# A minibinder on the helical face of a DsrE family protein

An exposed methionine stood beside a run of greasy helical side chains on this target, a DsrE family protein from Pistricoccus aurantiacus. Structures and shifts in binding were all computed, never measured.

Target: MISSRFTRLFLPLATLALGLGASVASQASSEDSTQAGAAEKAMVIVTSDSLQTQGMAMVLSRTMQQQGTELNILLCDQAGDLAISDYQSESALAPRDMKPEGLLQMIMDDGADVAVCALYLPNSDYQESDLREGVSVAQPPSMAEMMRDSDTKVFHF

Starting binder: SDNFWELMEEGDIDDIDEFFEFMGPYVDKFMKNPMTTKEFEKMFLAATKEFAEEQKAKKKAKKSS

Backbone model:
């Protein structure tokens, strides 16, 4: 029932009947990144305090991660609260793994790079020691380098 | 709409990995085609609604066996 539909959908990646011309050395990781249309890297910037928008951003991020995209998540403005270790979103009815902060933790556990905007902490009552383990404060040179990378697709929520 | 979390609750979603698998083709479409975040939001909510309806139907059919 489920296996035949999902297996067929994922297996068409193997039908990438080699378009020939894209065999540059940078495609050593197989050809699925070229044919699937998935970016090799994504920078996901989240600024919204909307639970729906935050949820959408996390679902997009996790799905790209499962497809092999290298993630950099930048939390700014009101979304910076997601970076705080004891932060809980207001919805108590959603399952824990369906809250924005729970999805973020799942994404970090699988190796995504997560940072908070440099202006967040100075405009809050929090200190760097209040950040979730593994969350860094964004470094402008690193952000500039990432934004200049042609292999990085940038999303803003 | 603002109802993503309600749609997931109405569908009685208890396997988040199944939802991520369902969302794969929609995320692929977003990545391959220029579209705004607002356009993606509309597609995302429609896809979530479709998933929730499928989950309800699957659970209803399972109880009849």
């Amino acid at each position: 029932m489920i296996s035949s539909r999902f297996t067929r959908l994922f297996l068409p990646l193997a039908t990438l009947a080699l378009g020939l011309g894209a065999s540059v050395a940078s495609q050593a990781s197989s050809e699925d990144s070229t044919q699937a249309g998935a970016a090799e890297k994504a920078m996901v910037i989240v600024t919204s305090d909307s639970l729906q928008t935050q949820g959408m951003a996390m679902v997009l991020s996790r799905t790209m991660q499962q497809q092999g995209t290298e993630l950099n998540i930048l939390l700014c403005d009101q979304a910076g609260d997601l970076a705080i270790s004891d932060y809980q979103s207001e919805s108590a009815l959603a399952p824990r793994d369906m809250k924005p902060e729970g999805l973020l933790q799942m994404i970090m556990d699988d190796g995504a790079d997560v940072a908070v905007c440099a202006l967040y902490l100075p405009n809050s009552d929090y200190q760097e020691s209040d950040l979730r383990e593994g969350v860094s404060v964004a470094q402008p040179p690193s952000m500039a380098e990432m934004m200049r990378d042609s292999d990085t697709k940038v999303f803003h929520f | 709409s603002d109802n993503f979390w309600e749609l997931m609750e109405e569908g009685d979603i208890d396997d988040i990995d199944e939802f991520f698998e369902f969302m794969g083709p929609y995320v692929d479409k977003f990545m391959k085609n220029p579209m705004t975040t607002k356009e993606f939001e509309k597609m995302f909510l429609a896809a979530t609604k479709e998933f929730a309806e499928e989950q309800k139907a699957k659970k209803k059919a399972k109880k009849s066996s």

The 65-residue binder laid three helices across the site. Its first met the target's Met98 and Gln52, its second crossed target Val59 and Leu60, and its third covered target Met56. Each candidate altered the template, the best design so far, and was compared with it. Changed residues always belong to the binder.

## The helical face and its rim

Leucine in place of Ile16, with methionine in place of Phe44, ranked about the same. Leu16 kept the target's Met98 but lost Met106, while Met44 still covered target Met56 and Val59, plausibly because it remained large and greasy. Binder Glu41 lost its hydrogen bond to target Gln52. The template stood.

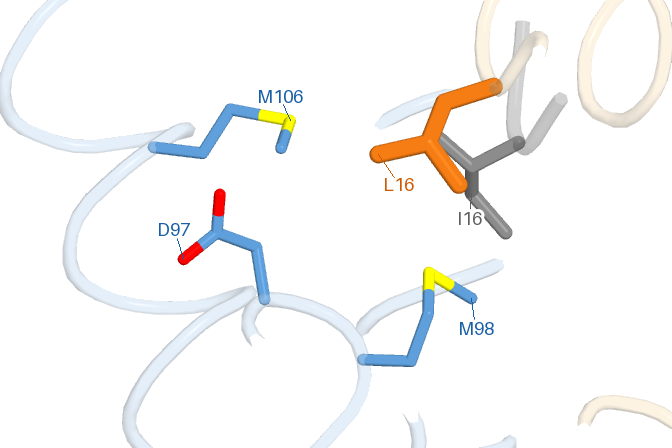
Leucine in place of Ile16 near target Asp97, Met98 and Met106, with the old side chain gray, the new orange and the target blue. Throughout, dashed lines are the polar contacts of just the one model drawn; a bond that most other predictions lack is treated as absent in the text.

Tyrosine in place of both Phe4 and Phe30 was predicted to bind worse. Phe4 had touched the target's Val59, and Phe30 its Leu60 and Phe155. Hydroxyls may have been costly against those nonpolar surfaces, but the candidate had no reliable placement to inspect.

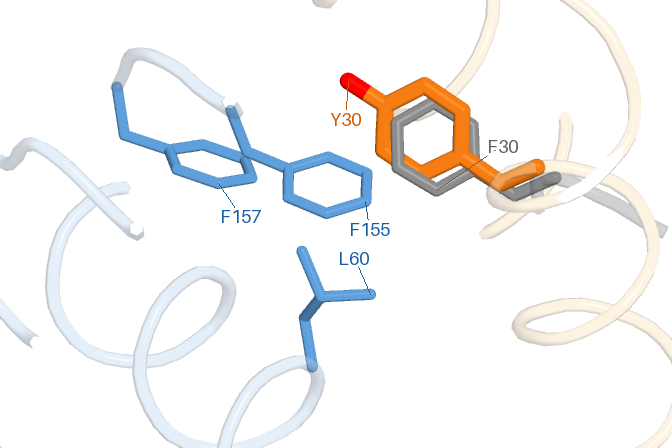
Tyrosine in place of Phe30, with target Leu60, Phe155 and Phe157.

Glutamate in place of both Asp28 and Lys32 left the ranking essentially level, and neither was kept. Position 28 lost a faint touch on target Gln67, and position 32 began to graze target Lys153.

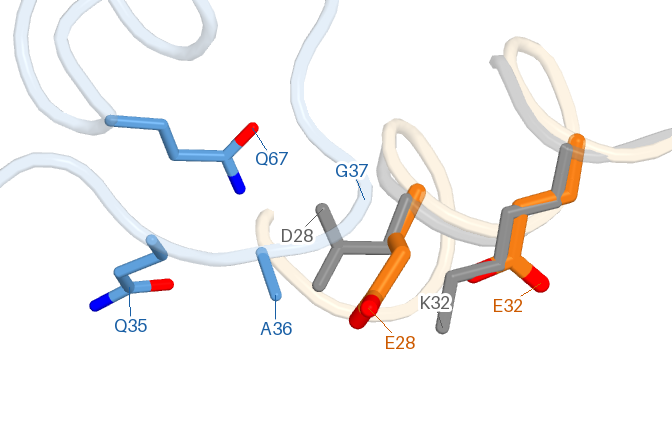
Glutamate in place of Asp28 and Lys32, with target Gln35, Ala36, Gly37 and Gln67.

Alanine in place of Ser1, with arginine in place of Lys32, was predicted to bind about as well. Neither position held a lasting target contact before or after, and the template stayed.

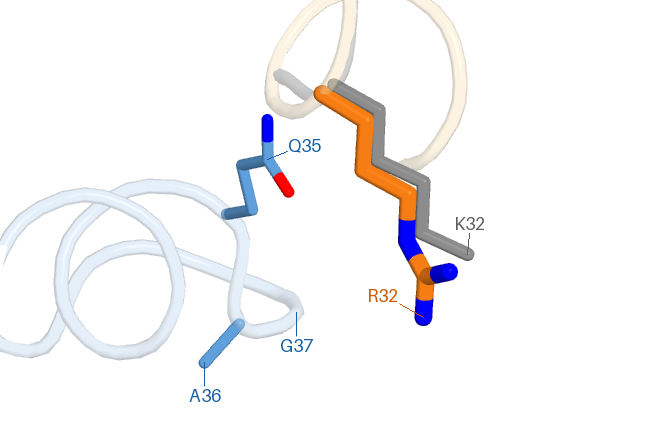
Arginine in place of Lys32, with target Gln35, Ala36 and Gly37.

## Around the target's Val59

Aspartate in place of Phe4, with asparagine in place of Phe44, ranked worse. Both rings had rested on target Val59, and Phe44 on Met56 too. The binder's position became uncertain, perhaps because small polar groups could not cover that patch.

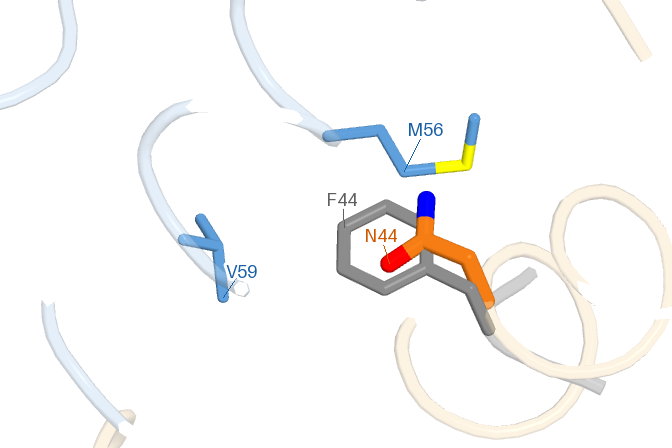
Asparagine in place of Phe44, laid onto the earlier pose, with target Met56 and Val59.

Isoleucine in place of Phe20, with alanine in place of Asp28, was predicted to bind better and became the template. Ile20 kept the target's Val59 and Arg62, exchanging Gln66 and Met106 for Thr63, while binder Ile16 gained target Leu103. Ala28, like the aspartate, only brushed target Gln67. A compact side chain may have seated better at position 20, though either change could have helped.

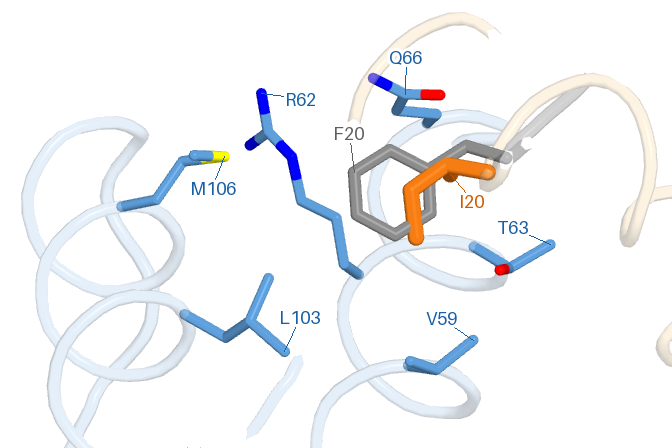
Isoleucine in place of Phe20, with target Val59, Arg62, Thr63, Gln66, Leu103 and Met106.

## From the target's Leu51 to its Phe155

Valine in place of Trp5, with isoleucine in place of Phe30, ranked worse. Tryptophan had hydrogen-bonded to the backbone of target Leu51 and packed against Leu51, Gly55, Ala94, Met98, Lys99 and Pro100. Valine reached only Leu51, probably leaving this pocket underfilled. Ile30 held target Phe155 but lost Leu60.

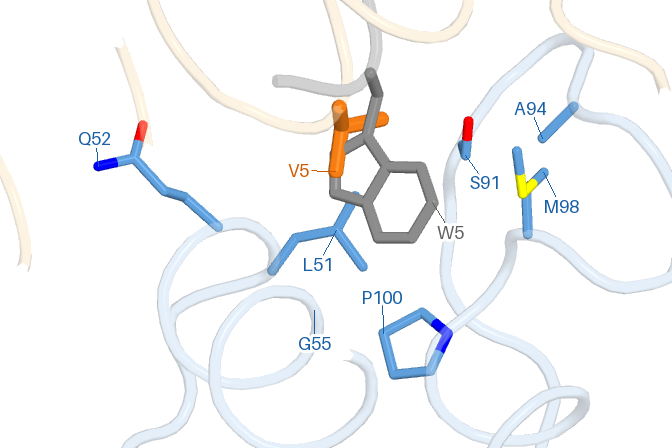
Valine in place of Trp5, with target Leu51, Gln52, Gly55, Ser91, Ala94, Met98 and Pro100.

With leucine in place of Glu41 and arginine in place of Phe44, predicted binding was far worse. No dependable arrangement emerged. Leucine could not reproduce glutamate's hydrogen bond to target Gln52, and arginine presumably brought charge onto the greasy Met56 and Val59.

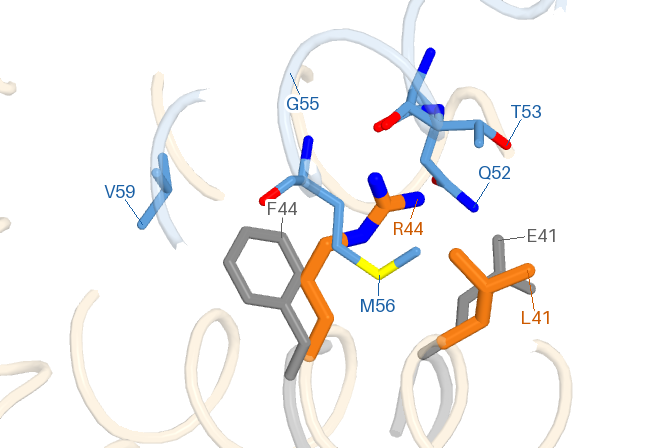
Leucine in place of Glu41 and arginine in place of Phe44, laid onto the earlier pose, with target Gln52, Thr53, Gly55, Met56 and Val59.

Histidine in place of Phe4, with phenylalanine in place of Val27, ranked far worse. Phe4 had lain against target Gln52, and Val27 against Leu60 and Thr63. A ring might have crowded the valine's space, but the placement was too doubtful to tell.

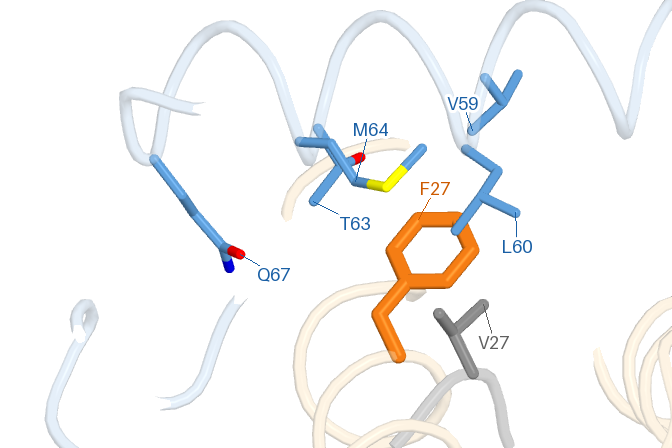
Phenylalanine in place of Val27, with target Val59, Leu60, Thr63, Met64 and Gln67.

Tyrosine in place of Trp5, with leucine in place of Phe30, was predicted to bind better, and both were carried forward. Tyr5 retained most of tryptophan's packing, losing target Pro100, and hydrogen-bonded to the backbone of Met98 instead of Leu51. Leu30 kept both target Leu60 and Phe155, unlike isoleucine, suggesting that branching mattered there.

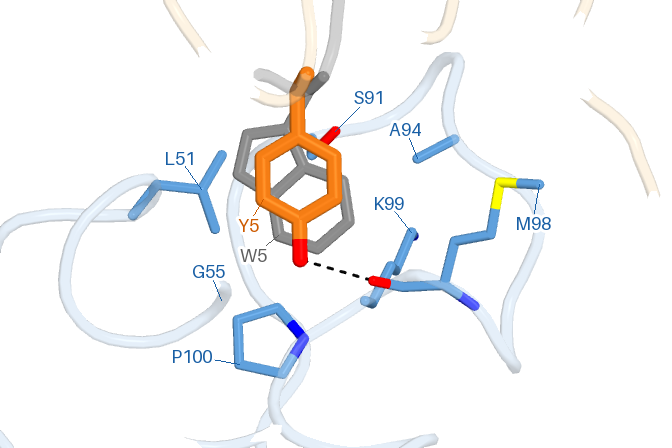
Tyrosine in place of Trp5, with target Leu51, Gly55, Ser91, Ala94, Met98, Lys99 and Pro100.

## Beside the target's Gln52

Phenylalanine in place of Asn3, with methionine in place of Glu41, ranked far worse. Both original residues had met target Gln52, whose amide may have preferred polar neighbours. The model left the binder's location unresolved.

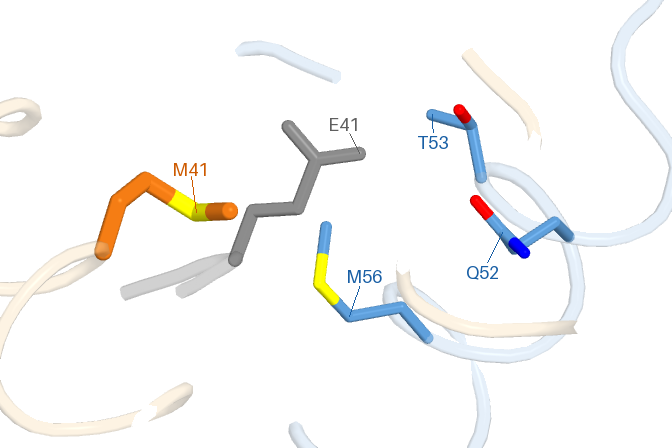
Methionine in place of Glu41, with target Gln52, Thr53 and Met56.

A candidate with tyrosine in place of Phe19 and glycine in place of Glu41 was predicted to bind worse. Tyr19 still touched target Val59, but Gly41 lost the bond to target Gln52 and scarcely reached Met56. Glycine also tends to loosen helices. Binder Met31 slipped off target Ala39.

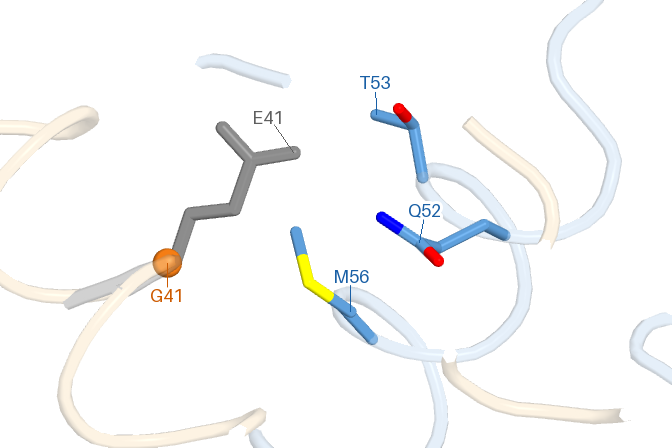
Glycine in place of Glu41, with target Gln52, Thr53 and Met56.

## Around the target's Met98

Phenylalanine in place of both Tyr5 and Ile20 ranked far worse. Phe5 filled the pocket but lacked the hydroxyl to bond with target Met98's backbone. Phe20 resumed its earlier contacts, and binder Ile16 again lacked target Leu103. Either change could have been responsible.

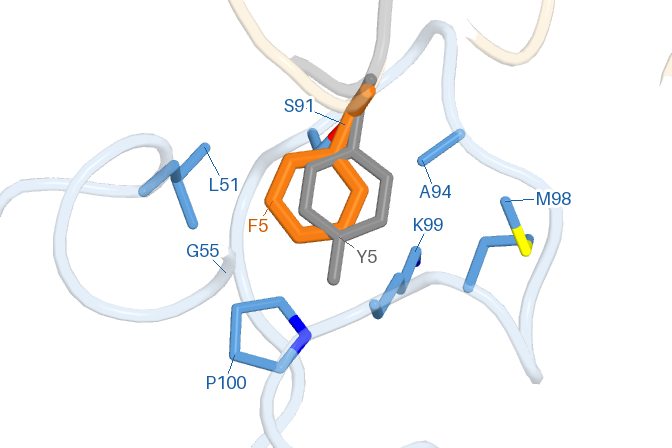
Phenylalanine in place of Tyr5, the old binder laid onto the new pose, with target Leu51, Gly55, Ser91, Ala94, Met98, Lys99 and Pro100.

Serine in place of Ile16, with threonine in place of Ala28, was predicted to bind far worse. Ile16 had packed against target Asp97, Met98 and Leu103, whereas Ala28 was peripheral. Lost nonpolar bulk was a plausible cause, though no trustworthy pose showed it.

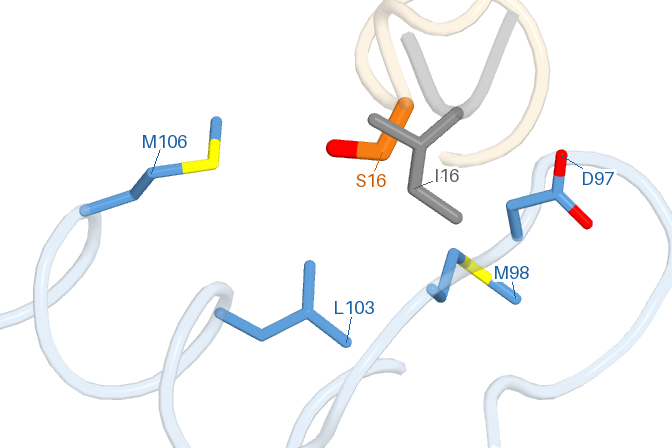
Serine in place of Ile16, with target Asp97, Met98, Leu103 and Met106.

Glutamate in place of Asp2, with valine in place of Ile13, ranked better and became the template. Position 2 still only skimmed target Gln52. Val13 eased off target Met98 as binder Phe4 gained it, while binder Ile16 lost target Leu103 and Ile20 lost target Val59. These contacts did not clearly explain the gain.

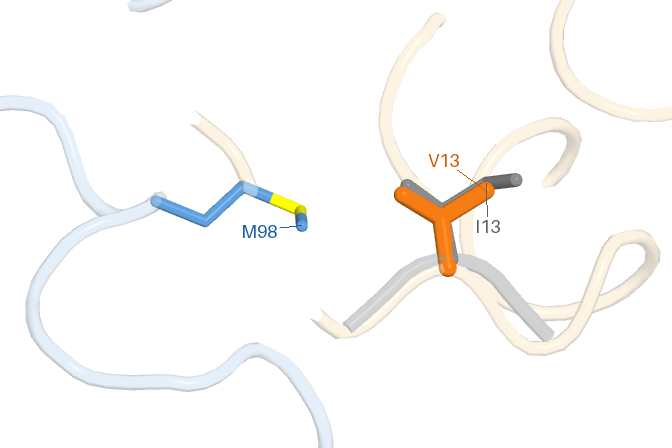
Valine in place of Ile13, with target Met98.

Methionine in place of Ile16, with glutamine in place of Phe44, was predicted to bind far worse. Met16 kept target Met98 and traded Asp97 for Leu103. Gln44 still touched target Met56 and Val59, but an amide probably suited them poorly, and binder Phe40 lost target Met56 and Phe157.

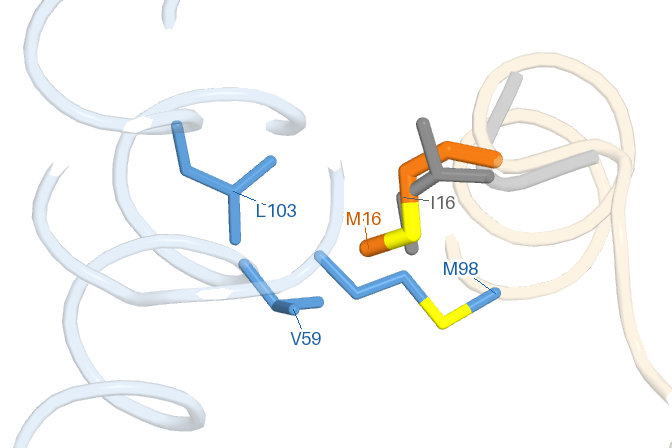
Methionine in place of Ile16, the old binder laid onto the new pose, with target Val59, Met98 and Leu103.

## The whole interface

The best design carried Glu2, Tyr5, Val13, Ile20, Ala28 and Leu30. It ranked far better than the start, with a confidently modelled interface.

Final binder: SENFYELMEEGDVDDIDEFIEFMGPYVAKLMKNPMTTKEFEKMFLAATKEFAEEQKAKKKAKKSS

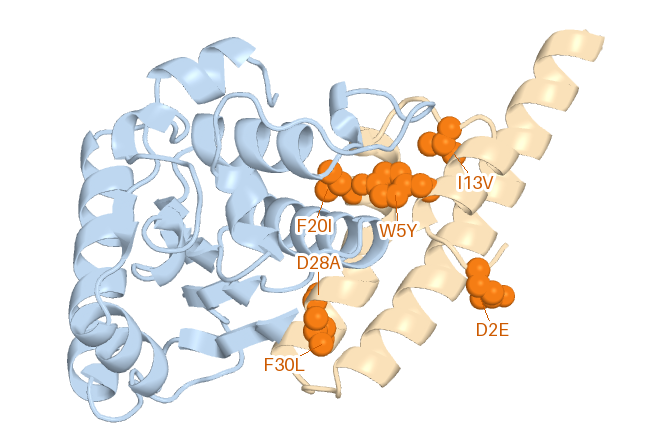
The final complex, with the target pale blue, the binder pale orange and side chains differing from the start as orange spheres.

Because changes came in pairs, each preference remained an inference. The predictions favored a large, hydrogen-bonding ring at binder position 5, beside target Leu51 and Met98, and compact nonpolar residues at binder positions 16, 20, 27 and 30, spanning target Met98, Thr63, Leu60 and Phe155. Binder position 44 suited phenylalanine or methionine over target Met56 and Val59, while Asn3, Phe4 and Glu41 were best retained around target Gln52. Binder positions 1 and 32 appeared tolerant. The predictions argued against polar groups at 16 or 44, rings at 20 or 27, a small residue at 5, and greasy residues or glycine at 41.